# Reshaping a minibinder against Orf6

A methionine flanked by lysines sits on a helical face of the target, the Orf6 protein from Bacillota. Two helices of an 80-residue minibinder lie across it. The structures and binding effects described here may be plausible, but all are computed rather than measured.

Target sequence: MMPNTKIWWEKMIILSGLFYFRIGIVGGYQLATLPKLIEMKQHKAIQNHFNVKGNEYTYYQEDSENYILSLEDTEYRIKFSKNTPLKVVFTEILEPM

Starting binder: MSEEEEKEMKKAILLTELIITFETIYDIWQSMSDYDKKDALIDIYLEIGDTHKDVAEGGSLDEGAEKLIEIIKKAIKVLA

Predicted starting complex, target first:
Amino acid sequence: MMPNTKIWWEKMIILSGLFYFRIGIVGGYQLATLPKLIEMKQHKAIQNHFNVKGNEYTYYQEDSENYILSLEDTEYRIKFSKNTPLKVVFTEILEPM
Amino acid sequence: MSEEEEKEMKKAILLTELIITFETIYDIWQSMSDYDKKDALIDIYLEIGDTHKDVAEGGSLDEGAEKLIEIIKKAIKVLA
């Protein structure tokens, strides 16, 4: 336990720091990754529902449930399903103001 | 280290690598303008999400690792 213990603890602290640094990165990624995965599912749902490619539309969140989709000079209000698989379950054509 | 502790460490490492892979490719996707490639990557992200969920819920670590390798190969091919 004597002099070797101090060197052992220093190596463990360094290794633990590297390990915890990686875990900290993953922990932060896990919290941030869910919205990005949902975004990818939304893209796929839009492309499937409207039969379009990624360069043919834009969209943004209007509120907690509604999104505004711009597609070929037409705007839609859309909603996604809450269950898997994520799908477009509501569409409403918005009239130009 | 027991076999159970080793399995839990392997699981943690695999879940970590799935998340890092997802985030790395997402950063690339966000910055690129080639929409054919961007669209092809969407399916890869869904595969990562499915694989992560499978492993997290007790799925085979060997199958999860094989899926991760396959996913990386697909992503490299799309980005090439």

Substitutions are always in the binder. Each variant is built from and compared with the current lead, initially the starting design.

## Phe22Met

Problem: Phe22, on the first helix, packs against target Thr33, Lys36 and Leu37. Is weaker binding predicted for Phe22Met?

Solution: No, better binding is predicted, and this becomes the current lead. Met22 only grazes target Thr33 and Leu37, but binder Tyr45 now reaches target Lys36 and Leu37. The slimmer side chain probably makes room for its neighbor.

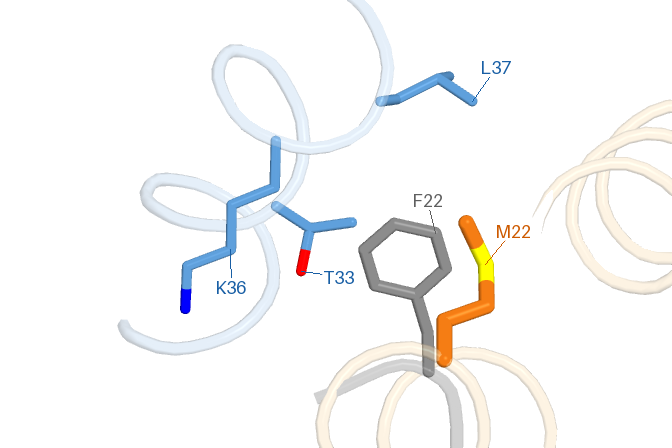
Phe22Met beside target Thr33, Lys36 and Leu37, with the old side chain gray, the new one orange and target residues blue. Each close-up shows one of several predicted models, with close polar atoms joined by dashes; some don't hold up in repeat predictions, and the text doesn't count them.

## Ile19Val/Tyr45His/Leu46Gln

Problem: Ile19 touches target Tyr29. On the second helix, Tyr45 covers target Lys36, Leu37 and Met40 and hydrogen-bonds to the Leu37 backbone, while Leu46 meets target Met40, Lys41 and Lys44. Is predicted binding increased, decreased or unchanged?

Solution: Greatly decreased, with no reliable pose. Polar replacements may suit the greasy patch around target Met40 poorly, though no substitution is isolated.

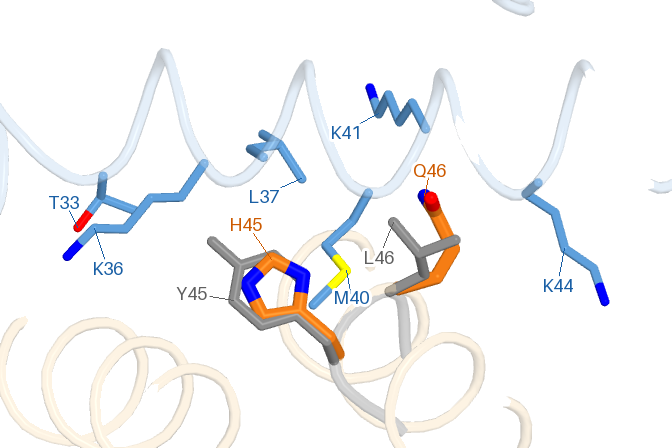
Tyr45His and Leu46Gln overlaid near target Leu37, Met40 and Lys44.

## Tyr26Lys/Asp39Trp/Asp43Tyr

Problem: Tyr26 packs on target Lys36, Glu39 and Met40, hydrogen-bonding to Glu39. Asp39 hydrogen-bonds to target Gln47 and the Gly54 backbone, and Asp43 forms a salt bridge with target Lys44. Does predicted binding go down?

Solution: Yes, sharply, and the binder cannot be placed with confidence. Losing several polar partnerships together is a plausible cause.

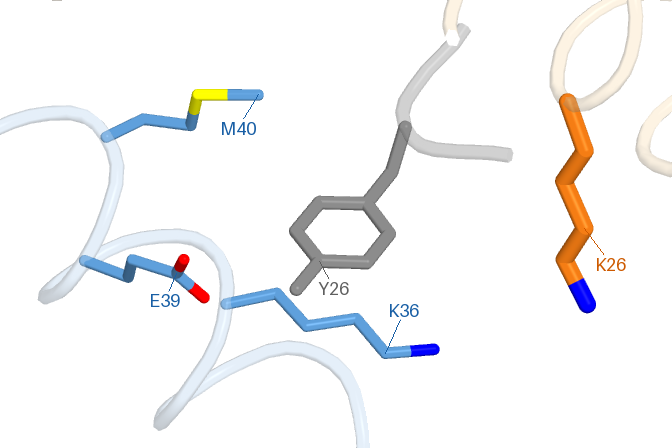
Tyr26Lys overlaid near target Lys36, Glu39 and Met40.

## Leu46Arg

Problem: Leu46 rests on target Met40, Lys41 and Lys44. True or false: this variant is predicted to bind less tightly.

Solution: True, it is predicted to bind far less tightly, with no dependable pose. Arginine probably fits leucine's space badly, and it brings positive charge toward two lysines.

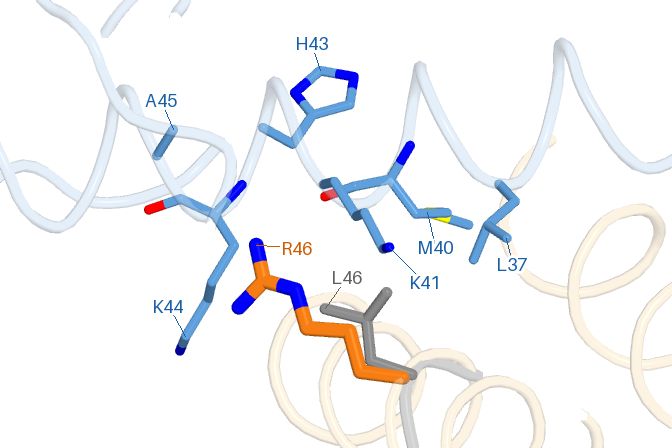
Leu46Arg overlaid near target Met40, Lys41 and Lys44.

## Leu46Phe

Problem: The same leucine, against target Met40 and the two lysines, becomes aromatic. Any predicted binding penalty?

Solution: Yes, a large one, and no convincing pose emerges. Phenylalanine is also hydrophobic, so size and shape appear to matter here.

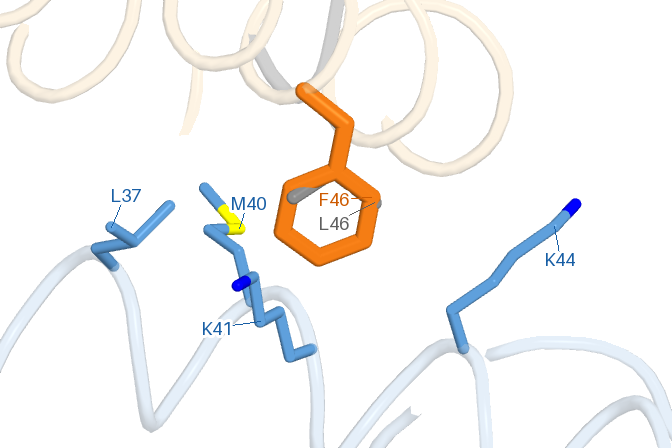
Leu46Phe overlaid near target Leu37, Met40, Lys41 and Lys44.

## Ile19Thr/Trp29His/Ile42Trp

Problem: Ile19 contacts target Tyr29, while Trp29 and Ile42 both contact target Met40 and His43. Would weaker binding be expected?

Solution: Yes, much weaker binding is predicted, and the placement is uncertain. Shrinking one neighbor and enlarging the other may spoil the fit, but Ile19Thr could also contribute.

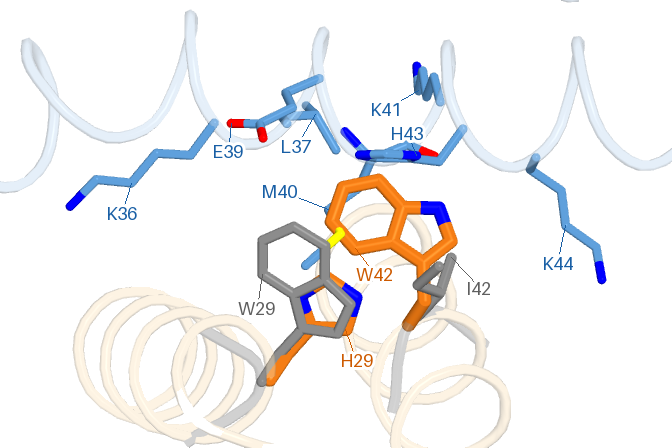
Trp29His and Ile42Trp overlaid near target Met40 and His43.

## Tyr35Gln

Problem: Tyr35, on the second helix, lies against target loop residues Gly54 and Asn55. Does predicted binding increase, decrease or stay unchanged?

Solution: It is essentially unchanged, so the current lead stays. Gln35 keeps both contacts, and binder Asp36 gains a salt bridge to target Lys53. The ring seems dispensable.

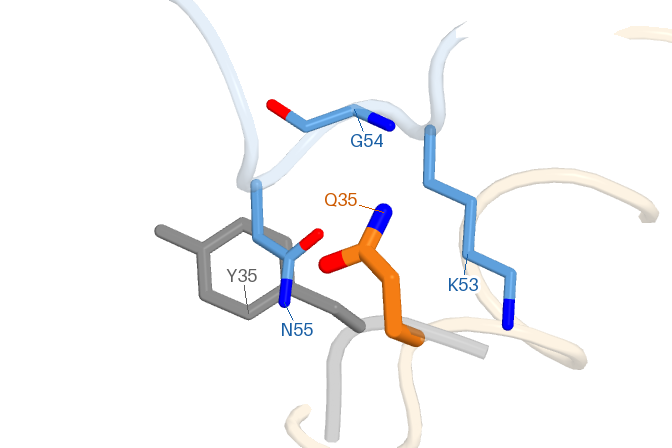
Tyr35Gln beside target Lys53, Gly54 and Asn55.

## Ile19Ala/Glu23Ala/Ile42Val

Problem: Ile19 and Glu23 touch target Tyr29, and Glu23 also hydrogen-bonds to target Thr33 and pairs with Lys36. Ile42 meets target Met40 and His43. Is predicted binding going down?

Solution: Yes, steeply. Ala19 barely reaches the target, Ala23 loses both polar links, and Val42 keeps only target Met40. Binder Asp39 also releases target Gln47. The combined trimming likely leaves too little contact.

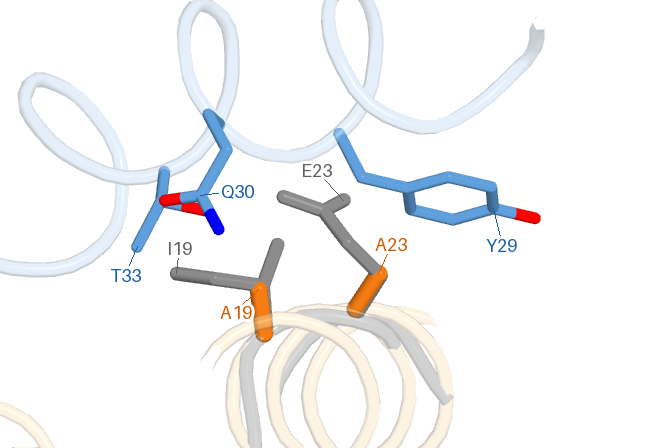
Glu23Ala and Ile19Ala overlaid near target Tyr29, Gln30 and Thr33.

## Tyr45Phe

Problem: Tyr45 packs on target Lys36, Leu37 and Met40, with a hydrogen bond to the Leu37 backbone. True or false: predicted binding weakens.

Solution: False, predicted binding strengthens, and this becomes the current lead. Phe45 keeps all three packing partners without the bond, and binder Met22 and Glu23 gain contacts around target Thr33 and Lys36. Burying the hydroxyl may have cost more than its bond repaid.

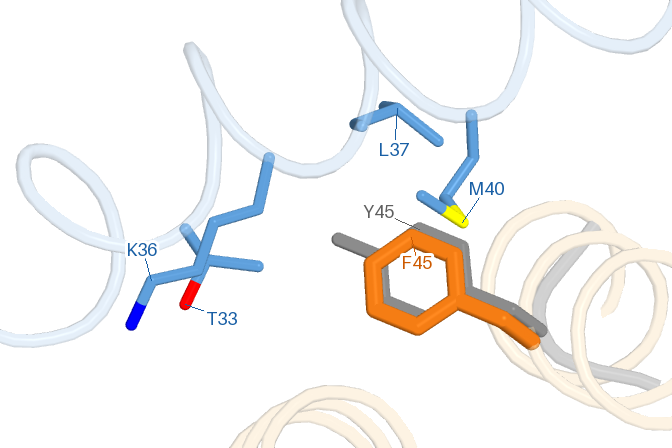
Tyr45Phe beside target Lys36, Leu37 and Met40.

## Tyr35Leu/Asp39Tyr/Leu46Ile

Problem: Tyr35 touches target Gly54 and Asn55, Asp39 bonds to target Gln47 and Gly54, and Leu46 meets target Met40, Lys41 and Lys44. Any predicted penalty?

Solution: Yes, a heavy one, with no trustworthy pose. Lost aspartate hydrogen bonds or altered branching at position 46 could each be responsible.

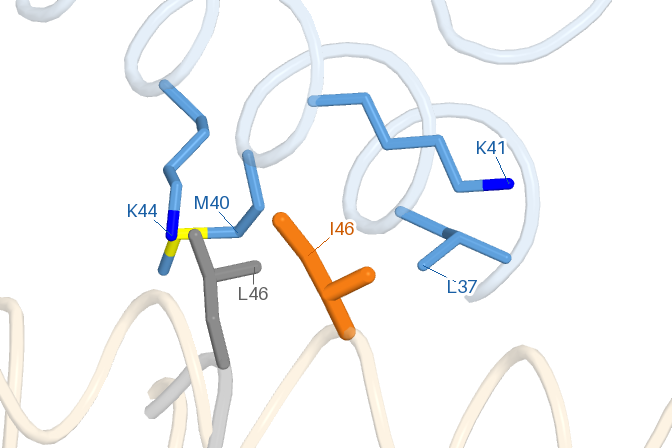
Leu46Ile near target Leu37, Met40, Lys41 and Lys44.

## Ile20His/Ile42Leu/Lys53Glu

Problem: Ile20 touches target Tyr29, and Ile42 now meets target Met40, His43 and Lys44. Binder Lys53 has no steady partner. Is weaker binding expected?

Solution: No, stronger binding is predicted, making this the current lead. His20 keeps target Tyr29 and adds packing and a hydrogen bond to target Tyr20. Leu42 keeps its partners, and Glu53 finds none. The pose shifts, bringing binder Thr16 onto target Tyr20 and binder Ala65 onto target Trp9. A wider footprint may help, though no single substitution can be credited.

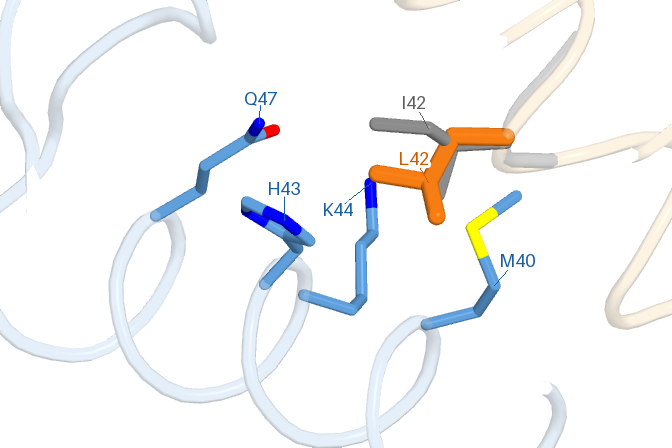
Ile42Leu overlaid near target Met40, His43 and Lys44.

## Tyr35Thr/Asp39Asn/Ala65Gly

Problem: Tyr35 and Asp39 hold the target's Gly54 loop, Asp39 also bonds to target Gln47, and third-helix Ala65 touches target Trp9. Is predicted binding increased, decreased or unchanged?

Solution: Decreased. Thr35 only brushes the loop, Asn39 loses target Gln47, and Gly65 leaves target Trp9. The shifted binder gains other loop contacts but loses packing on target Tyr20, apparently a poor trade.

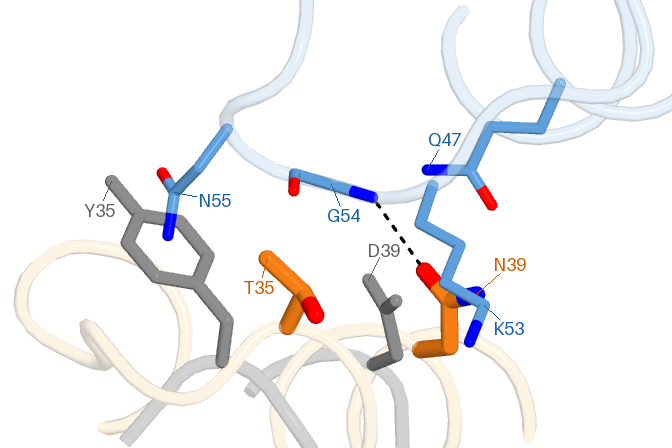
Asp39Asn and Tyr35Thr beside target Gln47, Gly54 and Asn55.

## Gln30Lys/Ile71Leu/Lys77Arg

Problem: Gln30, on the first helix, and Ile71 and Lys77, on the third, make no lasting target contact. Does predicted binding drop?

Solution: No, it stays about level, and the current lead remains. The replacements find no partners either, which probably explains the indifference.

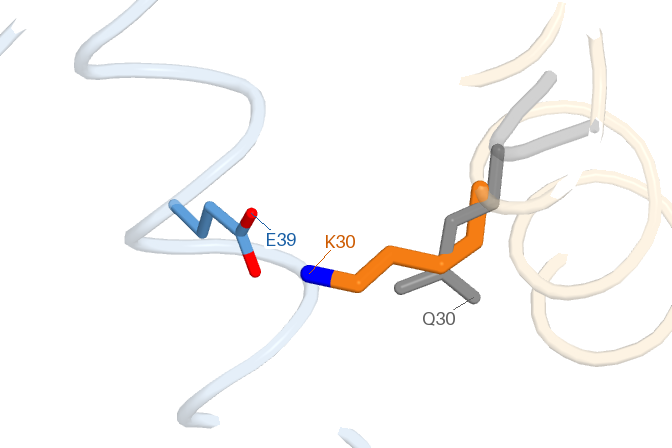
Gln30Lys near target Glu39.

## Tyr26Leu/Leu42Met/Phe45Pro

Problem: Tyr26, Leu42 and Phe45 all press on target Met40, and Tyr26 hydrogen-bonds to target Glu39. True or false: this variant is predicted to bind less tightly.

Solution: True, by a wide margin, and no credible pose remains. Two rings disappear and proline may distort the second helix, so several causes are possible.

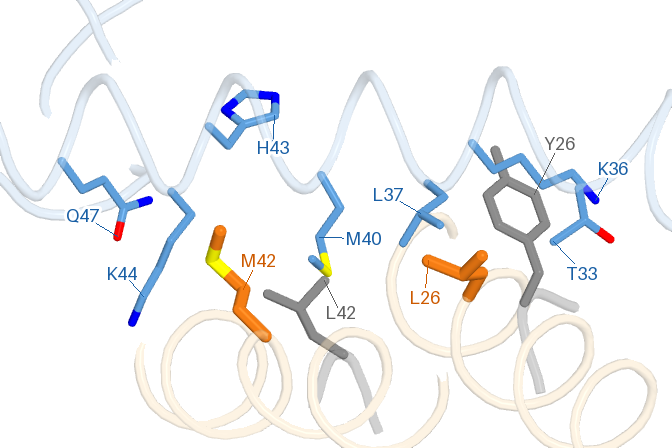
Leu42Met and Tyr26Leu near target Lys36, Met40 and His43.

## Glu57Gln

Problem: Glu57, on the second helix, has no steady target partner. Any predicted penalty for removing its charge?

Solution: None to speak of, and no bonus, so the current lead stays. Gln57 also makes no steady contact. The pose shifts and sheds some first-helix packing, at little apparent cost.

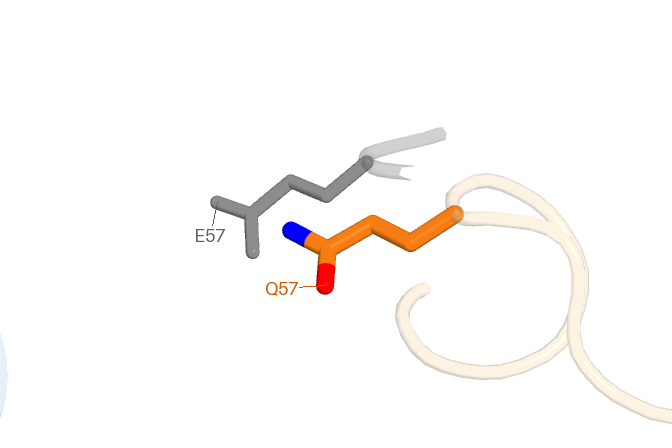
Glu57Gln, with no target residue close enough to draw.

## Glu6Leu

Problem: Glu6, early in the first helix, has no regular target contact. Would weaker binding be predicted?

Solution: No, comparable binding is predicted, and the current lead is kept. Leu6 engages nothing steadily. Binder His20 again loses its packing on target Tyr20, suggesting that this packing matters little.

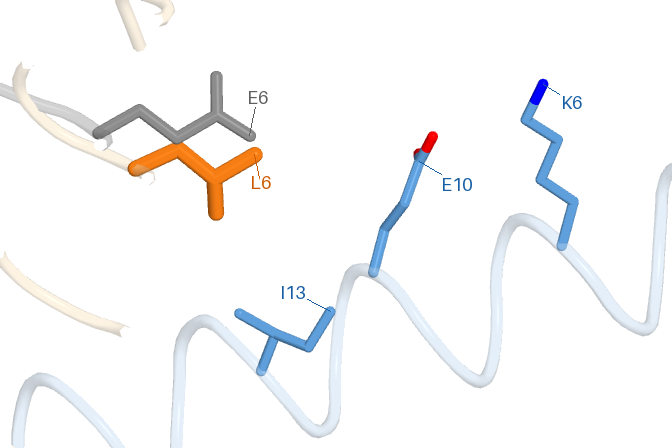
Glu6Leu near target Lys6, Glu10 and Ile13.

## Phe45Met

Problem: Phe45 spans target Lys36, Leu37 and Met40. Is predicted binding increased, decreased or unchanged?

Solution: Decreased. Met45 retains only target Met40, although binder Met22 picks up target Thr33 and Lys36. A flat ring probably covers this patch better than a flexible chain.

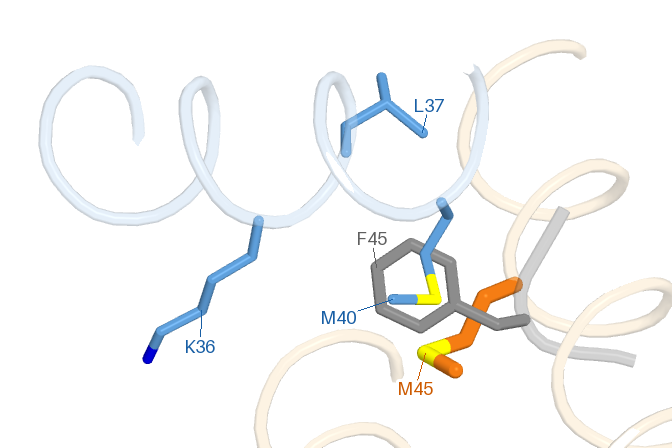
Phe45Met beside target Lys36, Leu37 and Met40.

## Glu6Gly/Leu15Glu/Leu42Val

Problem: Glu6 and Leu15 lack steady partners, while Leu42 touches target Met40, His43 and Lys44. Does predicted binding go down?

Solution: Yes, it falls. Val42 reaches only target Met40, Glu15 skims target Arg22, and Gly6 has no partner. The pose shifts, losing several first-helix contacts. Valine may be too short, but it is never tested alone.

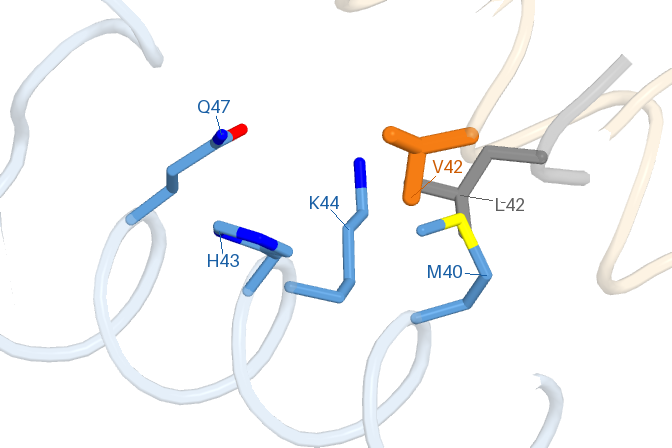
Leu42Val beside target Met40, His43 and Lys44.

## Ile13Thr/Ile19Arg/Leu46Ile

Problem: Binder Ile13 touches target Ile13 and Ser16, Ile19 touches target Tyr29 and Thr33, and Leu46 meets target Met40, Lys41 and Lys44. True or false: predicted binding weakens.

Solution: True, severely. Ile46 keeps its partners, but Thr13 moves to target Trp9 and Arg19 loses target Tyr29. In the shifted pose, binder Glu23 loses its hydrogen bond to target Thr33. The first helix may be poorly seated, though the cause is not isolated.

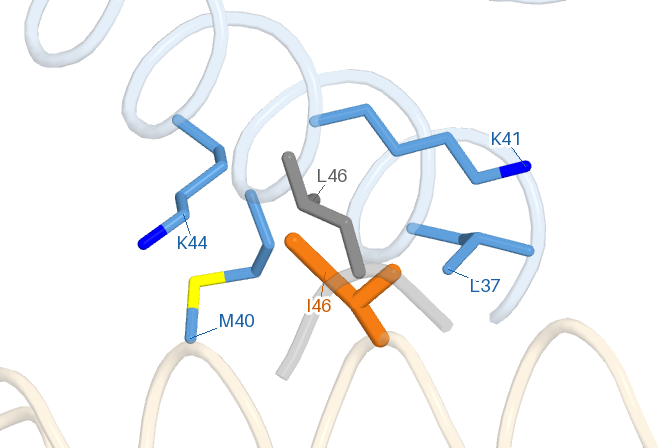
Leu46Ile beside target Met40, Lys41 and Lys44.

## What this target wants

The best design carries Ile20His/Phe22Met/Ile42Leu/Tyr45Phe/Lys53Glu. It has a confidently modelled interface and is predicted to bind far better than the start.

Final binder: MSEEEEKEMKKAILLTELIHTMETIYDIWQSMSDYDKKDALLDIFLEIGDTHEDVAEGGSLDEGAEKLIEIIKKAIKVLA

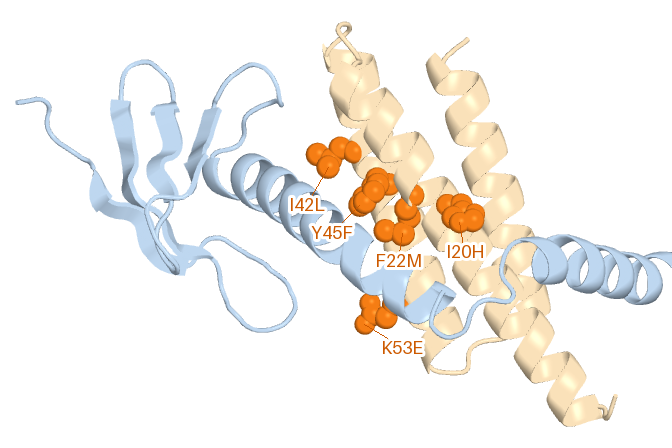
The final complex, with the target pale blue, the binder pale orange and side chains that differ from the start as orange spheres.

The predictions favor a close hydrophobic fit around target Met40, supplied by binder Tyr26, Trp29, Leu42, Phe45 and Leu46. Single substitutions give the clearest guidance: leucine over arginine or phenylalanine at 46, phenylalanine over tyrosine or methionine at 45, and methionine over phenylalanine at 22.

Around this core, the favored design pairs binder Glu23 and Asp43 with target Lys36 and Lys44, and binder Asp39 with target Gln47 and Gly54. Binder Ile19 and His20 cover target Tyr29, with His20 also hydrogen-bonding to target Tyr20. The evidence for these choices comes only from combined substitutions.

Binder positions 6, 30, 35, 57, 71 and 77 tolerate at least one replacement. The predictions argue against bulk or positive charge at 46, giving up the ring at 45, and removing several packing or polar contacts at once.